The target, a cupin domain from Pseudonocardiaceae: MDAEPITFLGRPLGPSFRSRTVTIRPGGTRPYEEAEWRDALVVVECGAVVVECQAGGRRTFRSGEVLWLTGMGVRALHNEGQESAVLVAVSRRAAEQD

The starting design, an 83-residue minibinder: SEDEKKEIERVIAEAAERGYTEQAEELKEIFEENEEVFERWARIEKGRGLLRDLPEMIKDAVKDKDEALLRLFIEAIKKIVKQ

This is the structural model for those sequences.
């Protein structure tokens, strides 16, 4: 009922938004770049991702979970699983003017 | 954070005026039921970013007449407040 998975993958967005799809291969690591994720609502579409923070904390987010990475002090995103981790980041086009 | 609350209320009201009354009611319930979470967000940098941008995302989804996206944003907010 209220538990439908959240997904942006393959969804057309209106003119106010853009999306980016990021895939991390099994066993892969993506160094964190703030500009890549700034002010974006992120959904894990497939697989799982481990978010590693500069302070050393780690948290796993799985398919259907939502992330806001801006301001967290993220160091890297890791895929420690056996399938691709697919994330979609949705942001407002107006936010890019800054 | 009073300015942030007023902006959220304004965005919810605009959604209702544009015909998204069910979505506006859901948003109102989320903010009323999780006031402590939003007060905590106002005190940390990650939370302030969310308080600034989420209302604008809702407003832009309404402007785009994108009901499906608006519903997705509402569900995303529900998940984030529980984190």
């Amino acid at each position: 009922m209220d538990a439908e998975p959240i997904t942006f993958l393959g969804r057309p967005l209106g003119p106010s938004f853009r999306s980016r799809t990021v895939t991390i291969r099994p066993g892969g690591t993506r160094p964190y770049e703030e500009a890549e994720w700034r002010d974006a609502l992120v959904v894990v579409e497939c697989g799982a991702v481990v978010v590693e923070c500069q302070a050393g904390g780690r948290r796993t987010f799985r398919s259907g979970e939502v992330l806001w990475l801006t301001g967290m002090g993220v160091r890297a995103l890791h895929n420690e699983g056996q399938e691709s981790a697919v994330l979609v980041a949705v942001s407002r086009r107006a936010a890019e003017q800054d | 954070s009073e300015d942030e609350k007023k902006e959220i209320e304004r965005v919810i009201a605009e959604a209702a005026e544009r015909g998204y009354t069910e979505q506006a009611e859901e948003l109102k319930e989320i903010f009323e039921e999780n006031e402590e979470v939003f007060e905590r967000w106002a005190r940390i940098e990650k939370g302030r970013g969310l308080l600034r941008d989420l209302p604008e995302m809702i407003k832009d989804a309404v402007k785009d007449k994108d009901e499906a996206l608006l519903r997705l944003f509402i569900e995303a907010i529900k998940k984030i407040v529980k984190q």

The site was a hydrophobic patch of target strands, around Phe17, Leu41, Val66 and Val90, bordered by loops carrying Ile6, Phe8, Ser16 and Trp68 and by two charged residues, Asp39 and Arg92. The binder laid its third and fourth helices across it. All structures and binding outcomes here were computed by a prediction model, and none was measured in the laboratory. Throughout, swapped residues belong to the binder and their contact partners to the target.

The first candidate was M57L/D64I, both in helix 3. Met57 had rested against target Phe17, Leu41 and Arg92, while Asp64 touched Gly14 and Pro15 and hydrogen-bonded to Ser16. The modelled interaction got weaker, so the starting design remained the current lead. In a shifted pose, Leu57 touched Phe17 and Val90, and Ile64 only Pro12. Leucine's shorter reach or the lost hydrogen bonds could have been responsible.

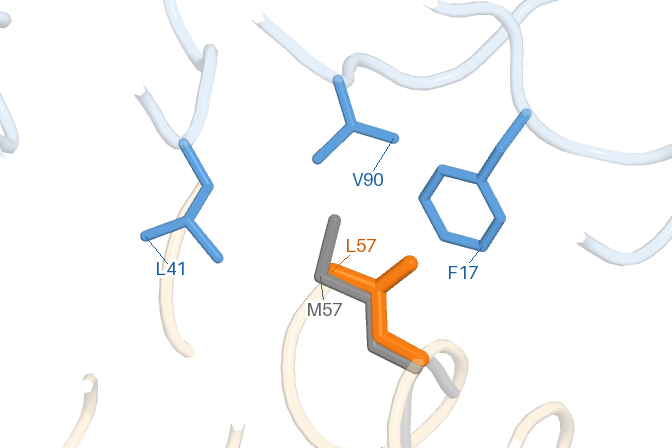
M57L near target Phe17, Leu41 and Val90, with the old binder laid onto the new pose, the old side chain gray, the new one orange and target residues blue. Dashes in these pictures mark polar contacts in a single prediction; only those that persist from model to model count as bonds in the text.

Next came K46V/E75T/I80F. Lys46 in helix 3 had touched target Trp68 and Met72; in helix 4, Glu75 touched Ile6 and Ile80 touched Val66. This candidate was predicted to bind more tightly and became the current lead. Val46 added Gly71, Thr75 kept Ile6, and Phe80 spread over Leu41, Val66, Leu67 and Trp68. Better coverage of hydrophobic surface is a plausible reason, though no one swap can take the credit.

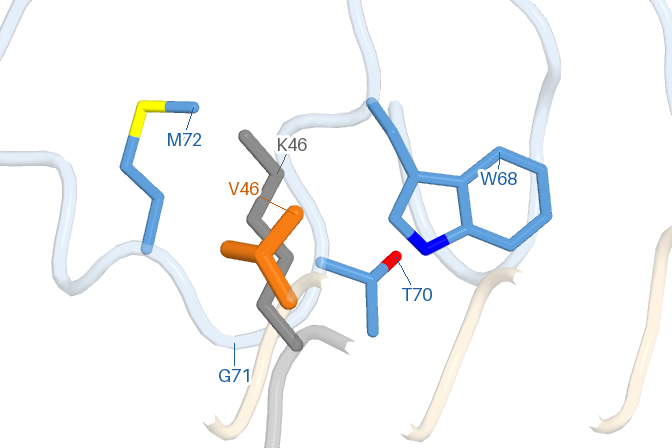
K46V beside target Trp68, Thr70, Gly71 and Met72.

E45A/D60P changed two helix 3 residues: Glu45, which touched target Gly71, and Asp60, which lay against Ser16 and Phe17 and formed a salt bridge with Arg92. The pair was expected to hurt binding badly, and the binder could no longer be placed reliably. Proline probably disturbed the helix as well as removing the salt bridge.

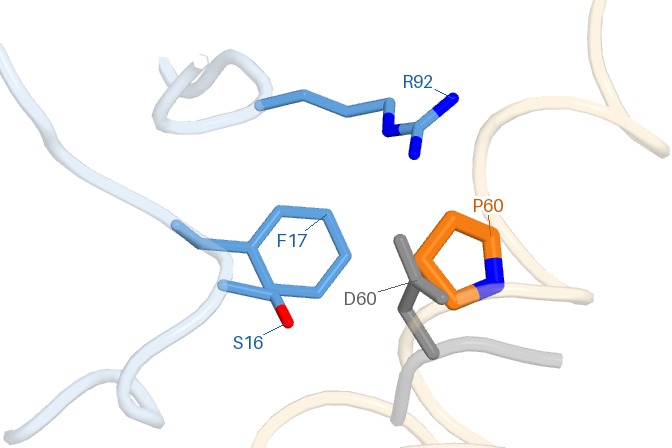
D60P with target Ser16, Phe17 and Arg92.

In E56R/D64N, the outgoing Glu56 had leaned on target Arg92, and Asp64 had held the loop from Gly14 to Ser16. Predicted binding hardly changed, and the swaps were not kept. The pose moved, Arg56 paired with Asp39, and Asn64 had no lasting partner. New contacts, including a salt bridge from binder Asp66 to Arg92, may have offset the release of the loop.

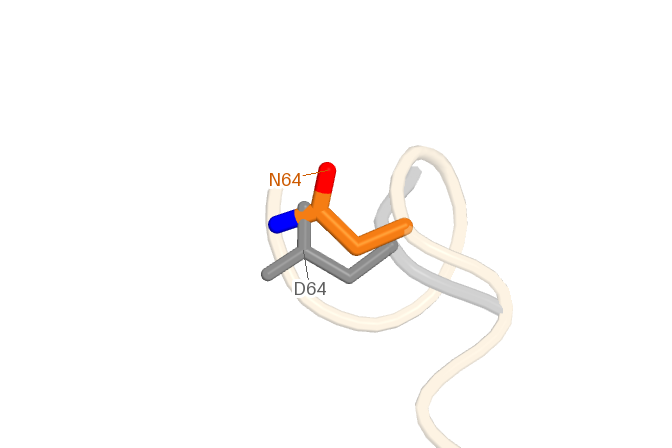
D64N, with the old binder laid onto the new pose and no target residue near enough to draw.

E45K/D60W/D66F replaced Glu45 by target Gly71, Asp60 by Ser16, Phe17 and Arg92, and Asp66, a loop residue that grazed Leu13 and Gly14. The candidate was predicted to bind far more weakly. No trustworthy complex emerged, but a bulky ring in place of Asp60's salt bridge is one possible cause.

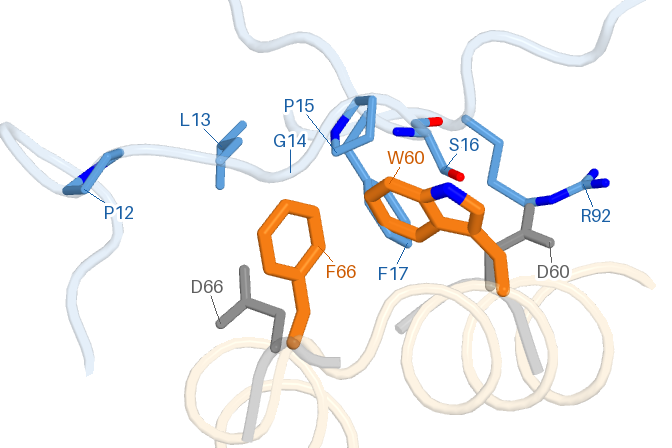
D60W and D66F laid onto the earlier design's pose, with target Pro12 through Phe17 and Arg92.

D53E/A76L lengthened Asp53, which touched target Trp68 close to the like-charged Asp39, and Ala76, which sat on Leu41. The modelled interaction stayed about as strong, and the current lead stood. Glu53 reached Arg92 for a salt bridge but remained near Asp39, while Leu76 met Phe8 and Val43. Packing lost elsewhere may have cancelled those gains.

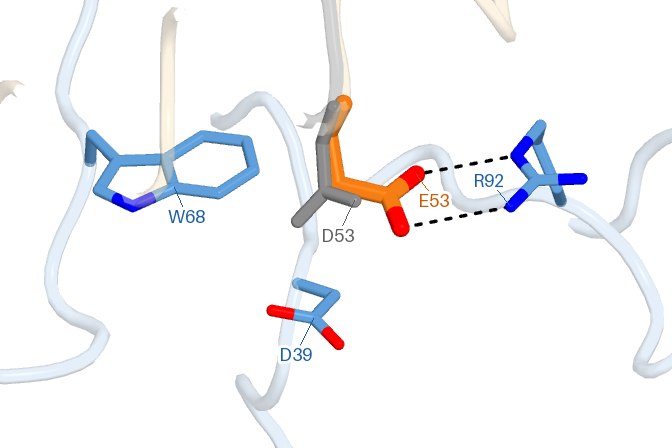
D53E among target Asp39, Trp68 and Arg92.

With D53F/A61I, larger hydrophobic groups replaced Asp53, by target Trp68 and Asp39, and Ala61, on Phe17. Predicted binding weakened. Phe53 lay against Trp68 and Arg92 and Ile61 kept Phe17, but binder Val46 and Met57 both lost Trp68. The extra bulk perhaps kept helix 3 from seating as well.

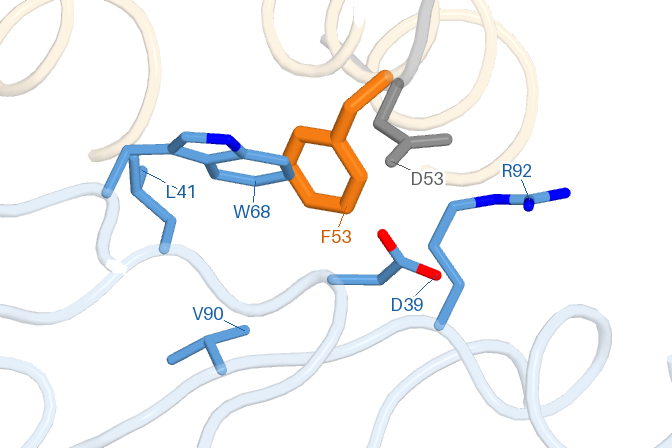
D53F with target Asp39, Leu41, Trp68, Val90 and Arg92.

G49Y/D64V/L72V involved both interface helices. Gly49 had only brushed target Trp68, Asp64 had hydrogen-bonded to Ser16, and Leu72 had rested on Ile6 and Phe8. The modelled interaction became much weaker. With no dependable pose to inspect, crowding by the tyrosine, lost hydrogen bonds and valine's short reach all remained possible explanations.

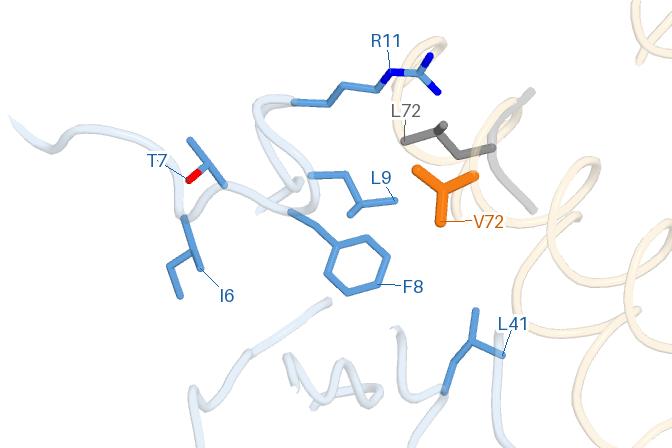
L72V near target Ile6, Phe8, Arg11 and Leu41.

D53N/M57R altered Asp53, next to target Asp39 and Trp68, and Met57, which then touched Phe17, Trp68 and Arg92. These swaps were expected to hurt severely. The binder found no convincing placement, possibly because arginine brought a positive charge into an aromatic patch beside the target's own Arg92.

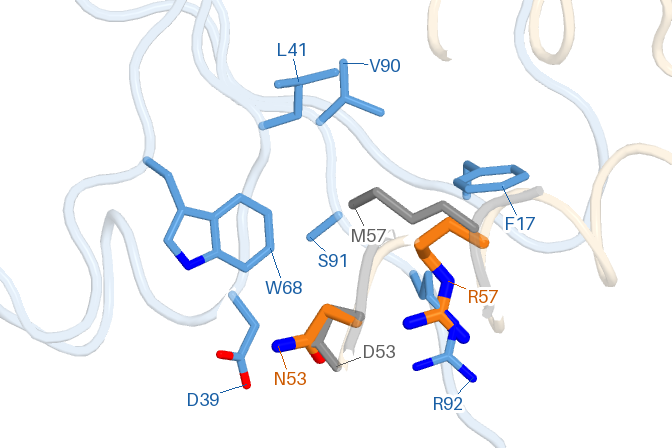
M57R and D53N laid onto the earlier design's pose, near target Phe17, Asp39, Trp68 and Arg92.

D53G/F80W removed the Asp53 side chain from beside target Asp39 and Trp68, and enlarged Phe80, which covered Leu41 and Val66 through Trp68. Predicted affinity was essentially unchanged, and neither swap was adopted. Trp80 kept the same partners and added a hydrogen bond to the Val66 backbone, whereas Gly53 scarcely reached Trp68. Gains and losses may have balanced.

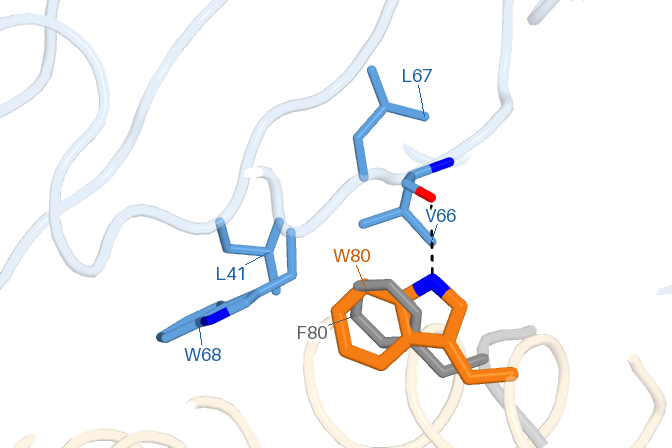
F80W against target Leu41, Val66, Leu67 and Trp68.

In L50E/L69I, Leu50 had lain on target Trp68, and Leu69 on Phe8, Leu13 and Phe17. Computed binding fell sharply. The pose shifted, and although Ile69 retained its partners, Glu50 sat close to Asp39 and binder Val46 lost Gly71 and Met72. Repulsion between the two acids seems the likelier cause, although it was not tested alone.

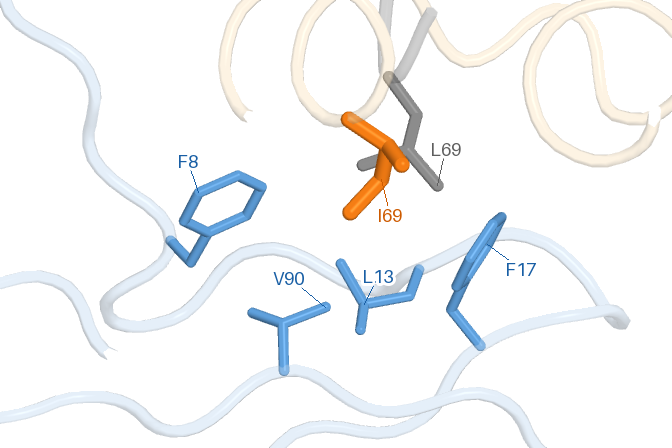
L69I with target Phe8, Leu13, Phe17 and Val90.

E26R/D53T combined a swap at Glu26 in helix 2, which had no stable contact, with another at Asp53, by target Trp68 and Asp39. The modelled interaction got stronger, making this the current lead. Thr53 kept Trp68 without the like-charge pairing, and Arg26 just skimmed Glu4. Threonine may have relieved repulsion while preserving packing that glycine gave up, though the more positive overall charge could also have helped against this acidic target.

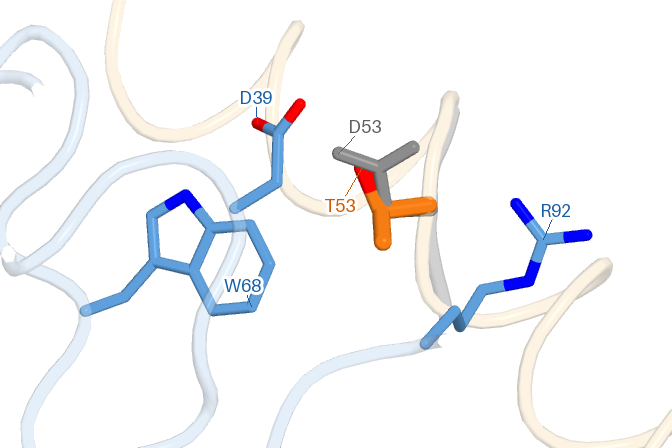
D53T beside target Asp39, Trp68 and Arg92.

E29R/L72I followed. Glu29 in helix 2 had no regular partner, and Leu72 touched target Ile6, Phe8 and Arg11. The swaps were expected to help, and both entered the current lead. Arg29 also lacked a regular partner, and Ile72 kept only Phe8 and Arg11, so the contacts do not explain the gain.

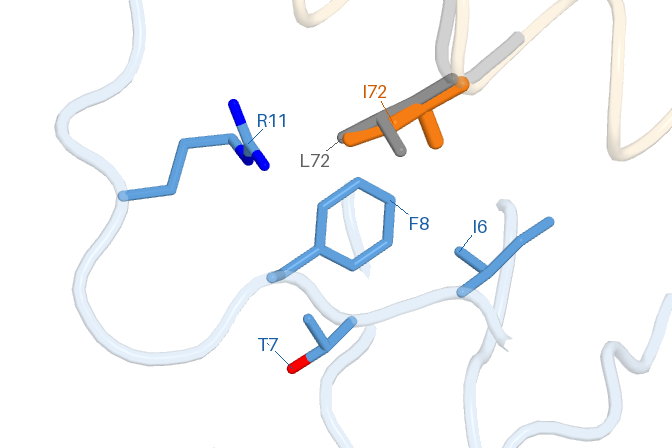
L72I with target Ile6, Thr7, Phe8 and Arg11.

L50I/E56W/A76M replaced Leu50 on target Trp68, Glu56, by now salt-bridged to Arg92, and Ala76 on Leu41. Much weaker binding was predicted. Ile50 kept Trp68, Trp56 touched Arg92 without the charge pairing, and Met76 reached Ile6, Phe8, Leu41 and Val66. Binder Arg52 also lost its salt bridge to Asp39. The added packing apparently did not make up for the lost charge pairs, or itself caused crowding.

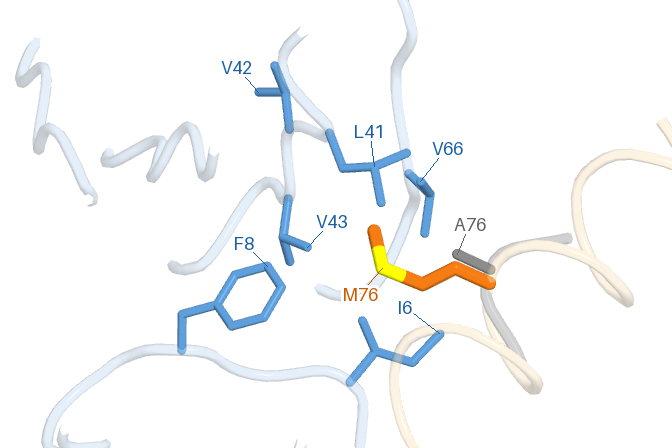
A76M among target Ile6, Phe8, Leu41 and Val66.

R52N/F80L changed Arg52, the partner of target Asp39, and Phe80, over Leu41 and Val66 through Trp68. There was little difference in modelled binding, and the current lead was retained. Asn52 made no lasting contact and Leu80 touched only Val66. Fresh packing by binder Met57 on Leu41, and by binder Phe73 on Phe8 and Val90, may have compensated.

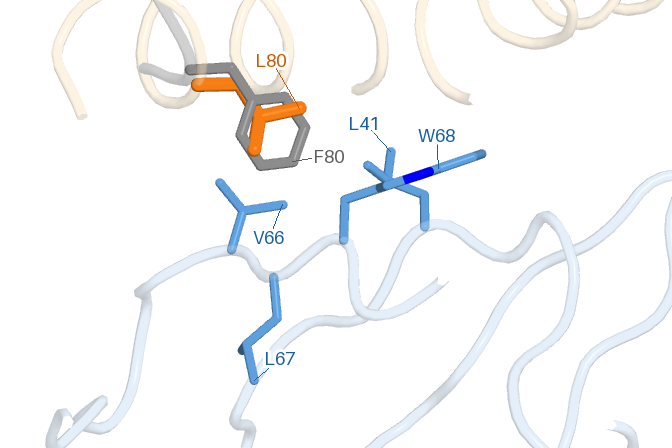
F80L beside target Leu41, Val66, Leu67 and Trp68.

In E56S/M57L, Glu56 had paired with target Arg92, and Met57 had spanned Phe17 and Arg92. This candidate was predicted to bind more weakly. Both new residues touched only Arg92, and the salt bridges from binder positions 52 and 56 disappeared. Both candidates containing Leu57 thus fared worse, hinting at a preference for methionine, although each carried another swap.

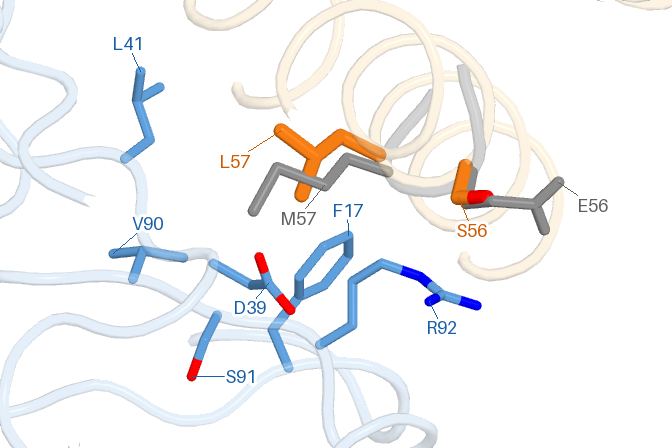
M57L and E56S near target Phe17, Asp39, Leu41 and Arg92.

A42I/F80L paired a swap at Ala42 in helix 2, which had no stable contact, with the same shortening of Phe80 over target Leu41 and Val66 through Trp68. The predicted interaction held level, and the swaps were left behind. Ile42 found no partner and Leu80 again kept only Val66, while nearby binder residues gained packing. This suggests that the ring was dispensable in this background.

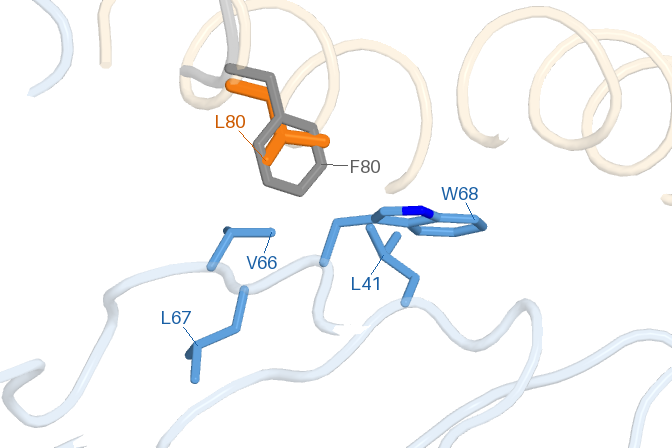
F80L with target Leu41 and Val66 through Trp68.

Q23F/I72E/F80Q replaced Gln23 in helix 2, which had no consistent contact, Ile72 on target Phe8 and Arg11, and Phe80 on the patch around Val66. The modelled interaction got far weaker. Phe23 did not engage the target, Glu72 lay against Phe8 and Leu9, and Gln80 hardly reached Val66. Polar groups were probably poor substitutes on these hydrophobic surfaces.

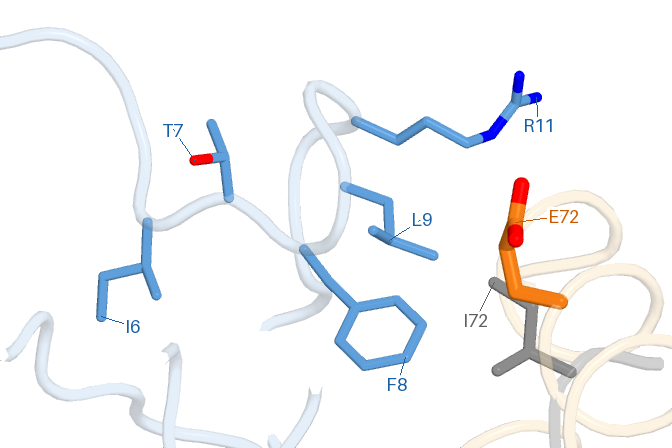
I72E near target Ile6, Phe8, Leu9 and Arg11.

The best design overall was the one completed by E29R/L72I, carrying E26R/E29R/K46V/D53T/L72I/E75T/I80F in all. It was predicted to bind far more tightly than the start, with a confidently modelled interface.

Its sequence: SEDEKKEIERVIAEAAERGYTEQAERLKRIFEENEEVFERWARIEVGRGLLRTLPEMIKDAVKDKDEALLRIFITAIKKFVKQ

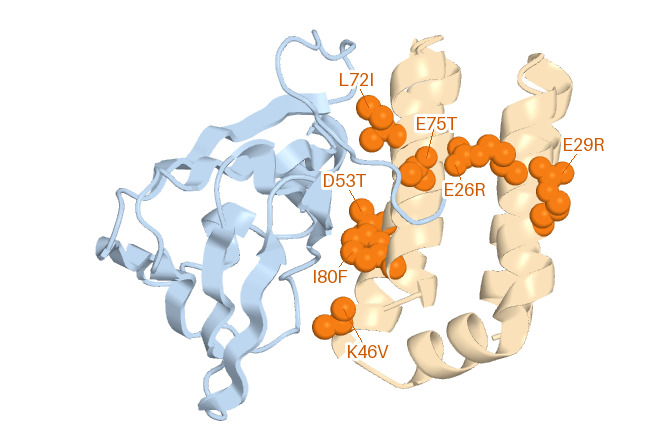
The whole final complex, with the target pale blue, the binder pale orange and the side chains that differ from the start as orange spheres.

For this target, the predictions favored a hydrophobic binder face with matched charges around it. Binder Met57, Ala61, Leu69 and Phe73 gathered on target Phe17, binder Ile72 covered target Phe8, and binder Ala76 sat on target Leu41. Binder position 80 suited a sizeable hydrophobic side chain over target Val66, with phenylalanine, tryptophan and leucine faring similarly. Along the target loop from Trp68 to Met72, the favored binder residues were uncharged: Val46, Leu50 and Thr53. At the edges, binder Glu56 and Asp60 paired with target Arg92, binder Asp64 hydrogen-bonded to target Ser16, and binder Lys78 and Lys82 met target Asp2; the bridge from binder Arg52 to target Asp39 appeared optional.

Because swaps always came in groups, the cautions are inferences. On the binder, the predictions disfavored an acid at 50, arginine or leucine at 57, proline or tryptophan at 60, branched hydrophobic residues at 64, combined bulk at 53 and 61, and polar side chains at 72 and 80 together.